The target is a TetR-family transcriptional regulator from Actinomycetes. Its binding site here is largely helical, mixing hydrophobic patches with histidines and many acidic side chains.

Target sequence: MPGTIRKAQAAETEAALKTAAVRVFDRQGYLNTKITDITAEAGRSAGSFYNHFKSKQELLESLLADLLEAGDQDVLTSADHSADLRDRAAIRWHVAQYWGFFRAHRTVLIALRQAALVDQRFADRAAELLEPDVHHFADHLAHCERPEATALAVAGLCQQFAHSKLVEEQPLLAELTDDDAIDLLTDMIDRGING

Starting minibinder, 90 residues: MFLSDFFSEFFDGDEDSDRFRRLLRKLIVNLLKLSRKGVVNAEEIREEIREILEEMEEIMERNPKLREKYEEEVKRHRFGRLLREFYENE

A model of the two together, with the target as the first chain:
């Protein structure tokens, strides 16, 4: 019984630190965030932080794991989605789900991008966490010459375009609706993987 | 990353398969946490992994198809190596 209460209290503190981190990342950016900024926002001590994470990078890895679970749930709630990427409608479904996911989680996705640019150890660990997802996506691209590389290229296309449209607000993209952006990406991917 | 169907392939529209898929994601996360040098609270992470593996085993005892798929995927992916290392250090 004591161990169960301690486990629940530790989980509560961990969640509070992660929530605070997202608020601080949104306010001042991941790269400009110090651990003391996070603990002040959470109303917790620096010692409390270090009981859960050795660094803000470890906290961000935990946020990535949360994102992946959220993405898993989004996939499971669609009764009509198809995994057959020879079918444009299936491609469009996946692009549209990614687009909505990006809008819902942009602060953490921006932080992940920033962390990976300046910290190769973080980038490597994030790739390890995503490895089953990349391989599974590549299985649906077995008709392509280089399925794993194609999976990463498709992901990169979607990620960068969403960033350009939704974060940078590039003037050249200003008149595109979400449906326009989704259809543009879908058509590019369909032609790229299905010829 | 693109939303993956990997974990949904463990889903057969029932509670057991849905729970198994969530446990598998948590297992992979915890195995990666444990693999870090100087990991904080390593014993707490090991206990979490034991609890996850126990529940996964209970589900697989009721679901031979999930066991077959799980064993195949363990051979295929890097987390399978981490899982073997976990057992060796128990």
């Amino acid at each position: 019984m004591p161990g169960t209460i301690r486990k629940a209290q530790a989980a509560e503190t961990e969640a509070a630190l992660k929530t605070a981190a997202v608020r601080v990342f949104d306010r001042q950016g991941y790269l400009n965030t110090k651990i003391t900024d996070i603990t002040a926002e959470a109303g917790r001590s620096a010692g409390s932080f270090y009981n859960h994470f050795k660094s803000k990078q470890e906290l961000l890895e935990s946020l990535l794991a949360d994102l992946l679970e959220a993405g898993d749930q989004d996939v499971l709630t669609s009764a009509d989605h198809s995994a057959d990427l020879r079918d444009r409608a299936a491609i469009r479904w996946h692009v549209a789900q990614y687009w909505g996911f990006f809008r819902a989680h942009r602060t953490v996705l921006i932080a992940l991008r920033q962390a990976a640019l300046v910290d190769q150890r973080f980038a490597d660990r994030a790739a390890e966490l995503l490895e089953p997802d990349v391989h599974h996506f590549a299985d649906h691209l077995a008709h392509c010459e280089r399925p794993e590389a194609t999976a990463l290229a498709v992901a990169g296309l979607c990620q960068q375009f969403a960033h350009s449209k939704l974060v940078e607000e590039q003037p050249l993209l200003a008149e595109l609706t979400d449906d326009d952006a989704i259809d543009l990406l879908t058509d590019m991917i369909d032609r790229g993987i299905n010829g | 990353m693109f939303l993956s169907d990997f974990f949904s392939e463990f889903f057969d529209g029932d509670e057991d398969s849905d729970r198994f898929r969530r446990l598998l994601r948590k297992l992979i996360v915890n195995l990666l946490k444990l693999s870090r040098k100087g990991v904080v609270n390593a014993e707490e992470i090991r206990e979490e992994i034991r609890e996850i593996l126990e529940e996964m085993e209970e589900i697989m005892e009721r679901n031979p198809k999930l066991r077959e798929k799980y064993e195949e995927e363990v051979k295929r992916h890097r987390f399978g190596r981490l899982l073997r290392e976990f057992y060796e250090n128990e």

All structures and effects on binding are computational predictions, not measurements. Every mutation is in the binder, and each mutant is compared with its parent, the best design so far.

## Mutant 1: R21Y

Binder R21, in helix 1, rests against target L76. What does an aromatic tyrosine do here?

Result: Predicted affinity is about the same, and the parent stays. The binder adopts a different pose, with Y21 against target H136.

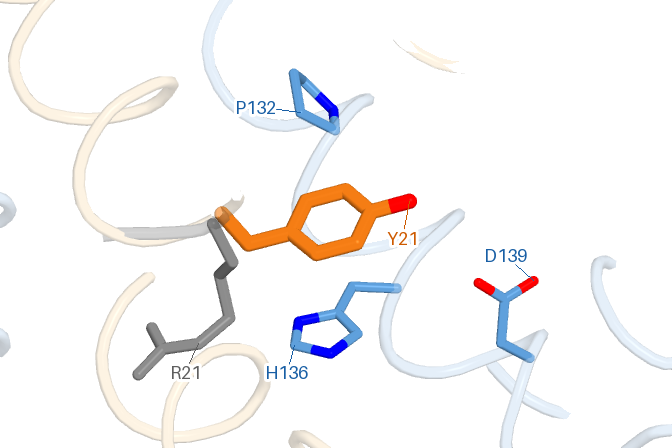
R21Y, with the old binder overlaid on the new pose: old side chain gray, new one orange, and target P132, H136 and D139 blue. Each close-up shows one of several predicted models, with close polar atoms joined by dashes; a bond that most other predictions lack is treated as absent in the text.

## Mutant 2: F11Y

Binder F11, in the N-terminal loop, also touches target L76. Does adding a hydroxyl matter?

Result: No clear change is predicted, so F11 remains. Y11 still meets target L76, suggesting that either ring serves.

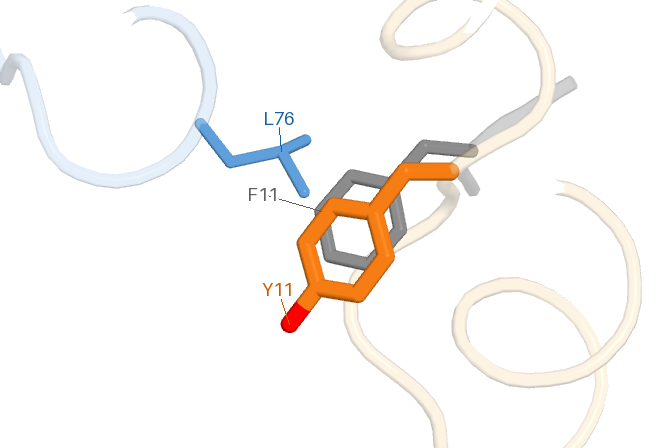
F11Y beside target L76.

## Mutant 3: R25Y

Binder R25, in helix 1, lies against target L68 and forms salt bridges with D72 and D133. How does tyrosine compare?

Result: Predicted affinity falls sharply, and R25 stays. The mutant cannot be placed reliably. A neutral ring probably cannot replace a positive charge between two carboxylates.

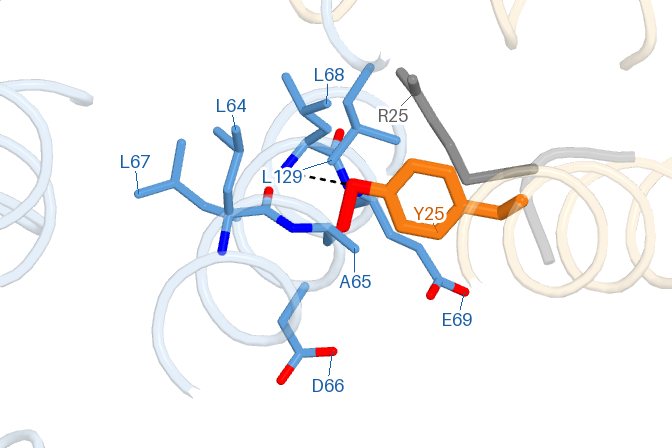
R25Y near target A65, L68, E69 and L129.

## Mutant 4: R76N

Binder R76, in helix 3, forms a salt bridge with target D139. What happens with a shorter, neutral asparagine?

Result: The mutation is predicted to destabilize the complex and is dropped. Its pose is uncertain, but losing the charge pair is a plausible cause.

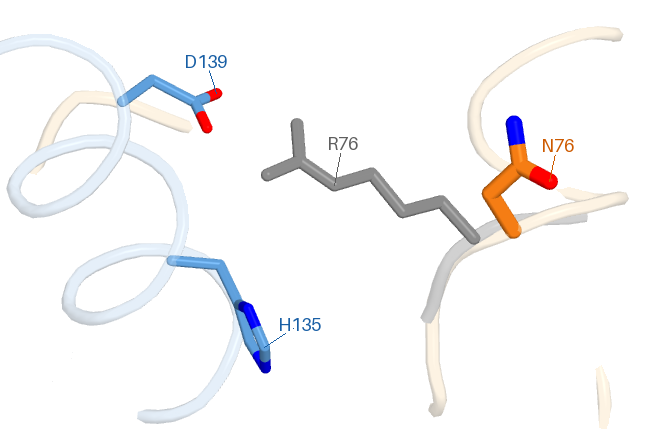
R76N overlaid on the parent's pose, with target H135 and D139.

## Mutant 5: M1H

Binder M1 begins the N-terminal loop and only grazes target Y98. What does histidine change?

Result: A large predicted loss leaves M1 in place. No dependable pose emerges, and the faint original contact does not explain so large an effect.

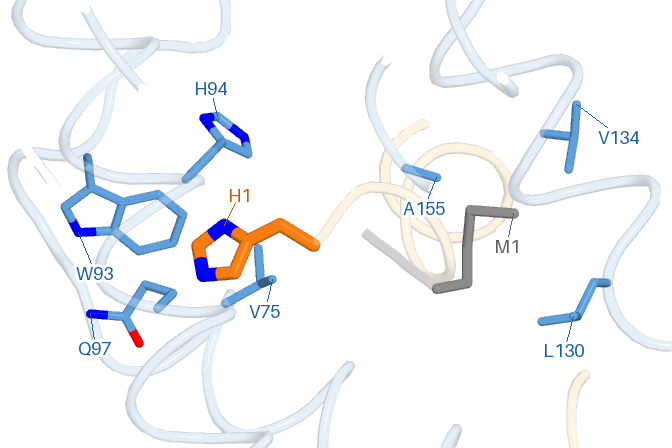
M1H overlaid on the parent's pose, near target V75, W93, H94 and L130.

## Mutant 6: R25K

Binder R25 pairs with target D72 and D133. How does lysine, also positive, fare there?

Result: It is predicted to destabilize the complex greatly, so arginine stays. With no reliable pose, the reason is an inference: lysine's single amine may not span both acids as arginine's broad guanidinium group does.

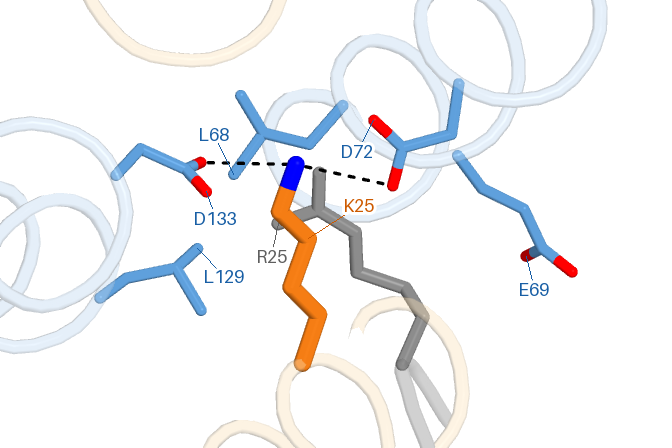
R25K with target L68, D72 and D133.

## Mutant 7: F6S

Binder loop residue F6 lies against target P132 and H136, and its backbone hydrogen-bonds to H136. What follows from a small, polar serine?

Result: Predicted affinity falls, and F6 is retained. The mutant's placement is unclear. Serine can offer the same backbone bond, so the missing ring is the likelier cause.

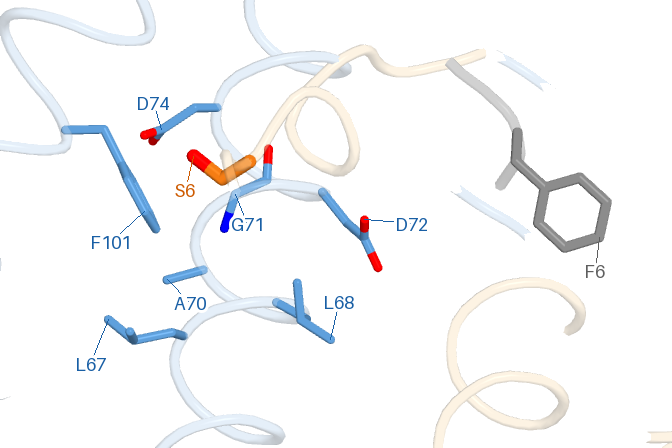
F6S overlaid on the parent's pose, near target L67, L68, D72 and F101.

## Mutant 8: L82Y

Binder L82, in helix 4, has no consistent contact with the target. What does tyrosine do in its place?

Result: This is a predicted gain, and the mutant becomes the parent. Y82 hydrogen-bonds to target E128, probably through its longer reach and hydroxyl. Binder R78 also meets E128, H77 bonds to target H135, and F6 touches target D133, while F7 leaves target D72. The benefit may be spread across these adjustments.

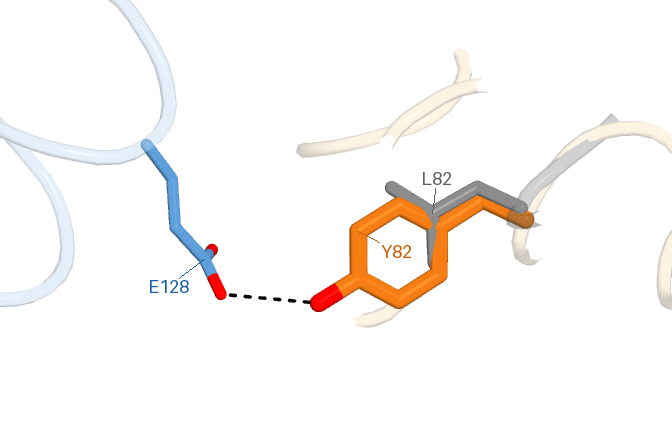
L82Y beside target E128.

## Mutant 9: E9A

Binder loop residue E9 contacts target H136 in the starting design but has no steady partner in this parent. What comes of trimming it to alanine?

Result: The outcome is a predicted loss, so E9 stays. The pose shifts, with A9 just brushing target H94. Binder D5 and F6 now meet target Y98, while F2 loses target F137 and F6 loses target P132 and D133. E9 may help position the loop indirectly.

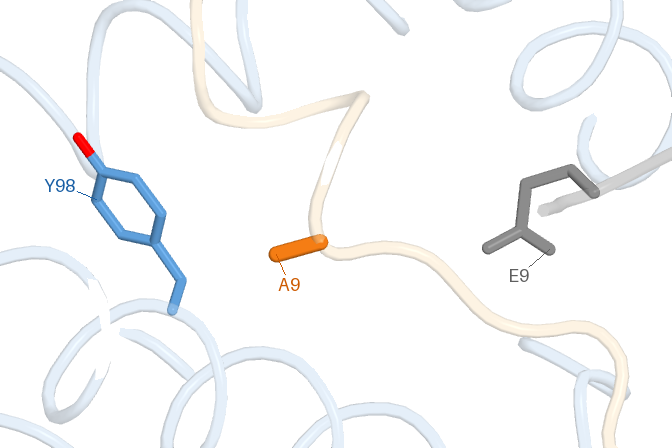
E9A, with the old binder overlaid on the new pose and target Y98 drawn.

## Mutant 10: L32W

Binder L32, in helix 1, sits against target E128 and L129, with a backbone hydrogen bond to R125. How does a much larger tryptophan fare?

Result: Predicted affinity rises greatly, and the new parent carries both L32W and L82Y. W32 lies against target E61, R125 and L129, keeps the backbone bond, and adds a hydrogen bond to the backbone of R125. A salt bridge from binder R78 to target E131 is lost. The indole likely suits this spot because it covers leucine and the aliphatic stems of charged residues while offering an NH donor.

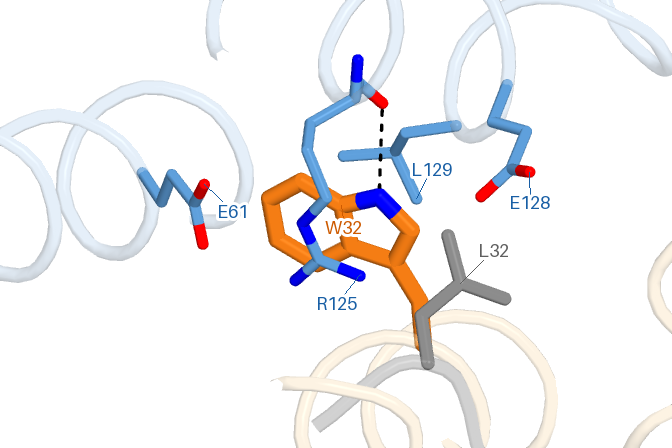
L32W among target E61, R125, E128 and L129.

## Mutant 11: R25K

In the new parent, binder R25 still touches target L68 and bridges D72 and D133. How does lysine behave in this background?

Result: Predicted affinity falls, though less steeply than before, and R25 stays. K25 pairs with target D72 but loses D133 and L68. This supports the idea that arginine's shape matters as well as its charge.

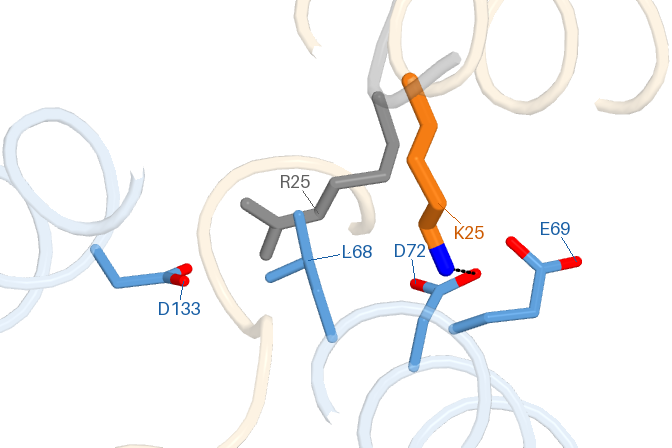
R25K with target L68, E69, D72 and D133.

## Mutant 12: K33Y

Binder K33, in helix 1, makes only glancing contact with target S62 and R125. What difference does tyrosine make?

Result: Predicted affinity holds roughly level, and K33 remains. Y33 rests on target S62 and hydrogen-bonds to it, so an added contact need not bring a gain.

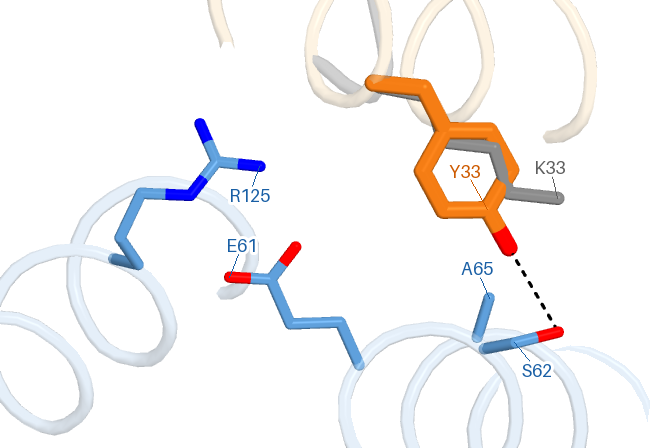
K33Y near target E61, S62, A65 and R125.

## Mutant 13: R36V

Binder loop residue R36 forms salt bridges with target E58 and E61 but sits near the target's positive R125. What happens with valine?

Result: The predicted effect is about neutral, and the parent stays. V36 gives up the bridges and nestles against target R125. Relief from repulsion and new packing may offset the lost attraction.

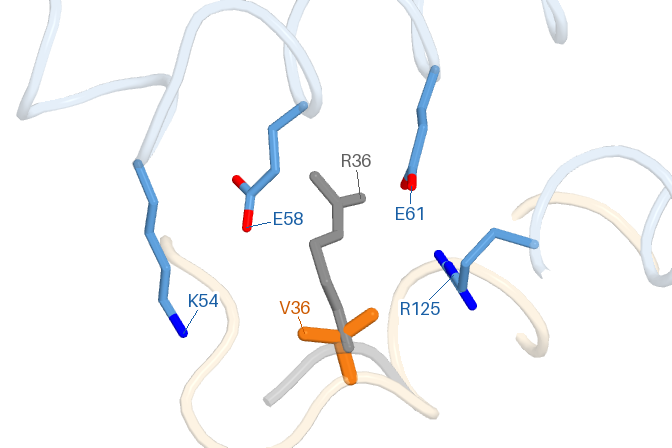
R36V with target K54, E58, E61 and R125.

## Mutant 14: Y82L

Binder Y82 touches and hydrogen-bonds to target E128. What does restoring leucine do now that W32 is present?

Result: Little changes in predicted affinity, and Y82 is carried forward. L82 has no lasting target contact, while binder H77 gains a hydrogen bond to target E131. That bond may compensate, or W32 may anchor this region well enough to make tyrosine dispensable.

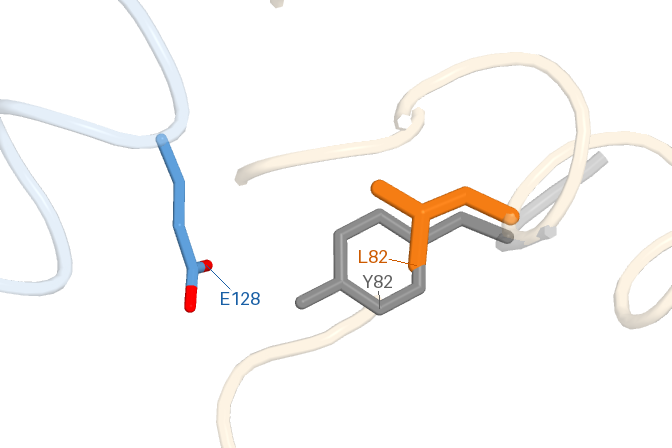
Y82L beside target E128.

## Mutant 15: E51D

Binder E51, in helix 2, forms a salt bridge with target K7 in the starting design but only skims it now. Does a shorter acid matter?

Result: Neither a gain nor a loss is predicted, so E51 stays. D51 has no regular target partner, suggesting that this contact contributes little here.

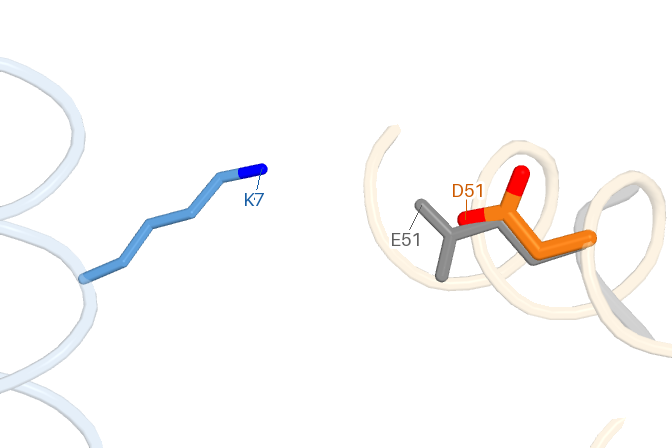
E51D near target K7.

## Mutant 16: W32N

Binder W32 contacts target E61, R125 and L129 and hydrogen-bonds with R125. How does asparagine, a smaller hydrogen-bond donor, compare?

Result: The predicted loss is large, and W32 is kept. No trustworthy pose emerges. Since leucine supports an interface here and tryptophan improves it, broad nonpolar surface is probably what asparagine lacks.

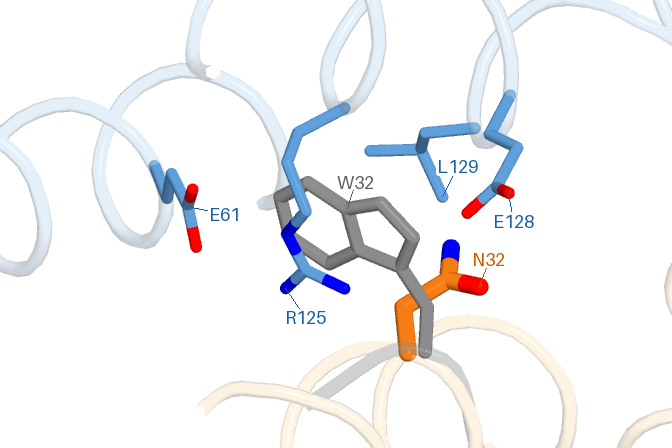
W32N overlaid on the parent's pose, with target E61, R125, E128 and L129.

## The final design and what the target favors

The best design is mutant 10, whose L32W and L82Y together are predicted to stabilize the complex greatly relative to the start. Its interface is modelled with confidence.

Final sequence: MFLSDFFSEFFDGDEDSDRFRRLLRKLIVNLWKLSRKGVVNAEEIREEIREILEEMEEIMERNPKLREKYEEEVKRHRFGRYLREFYENE

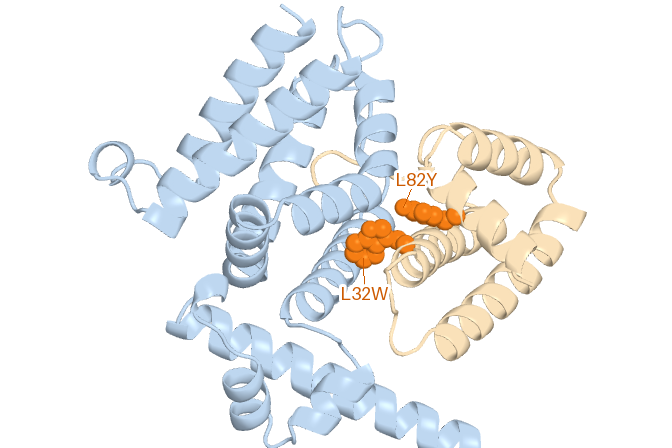
The final complex, with the target pale blue, the binder pale orange, and the L32W and L82Y side chains as orange spheres.

The predictions favor two anchors on binder helix 1: tryptophan at 32, covering target E61, R125 and L129, and arginine at 25, spanning target D72 and D133. They also favor keeping binder R76 opposite target D139 and the F6 ring against target H136. The binder's nonpolar N-terminus appears important too: in the final model, M1 lies among target L67, L68, F101 and L130. Tyrosine at binder 82 reaches target E128, although its advantage is no longer evident alongside W32.

Binder positions 11, 21, 33, 36 and 51 tolerate the one substitution tried at each. The predictions argue against small polar residues at 6, 32 or 76, lysine or tyrosine at 25, histidine at 1, and alanine at 9, even where the original side chain seems to touch little of the target.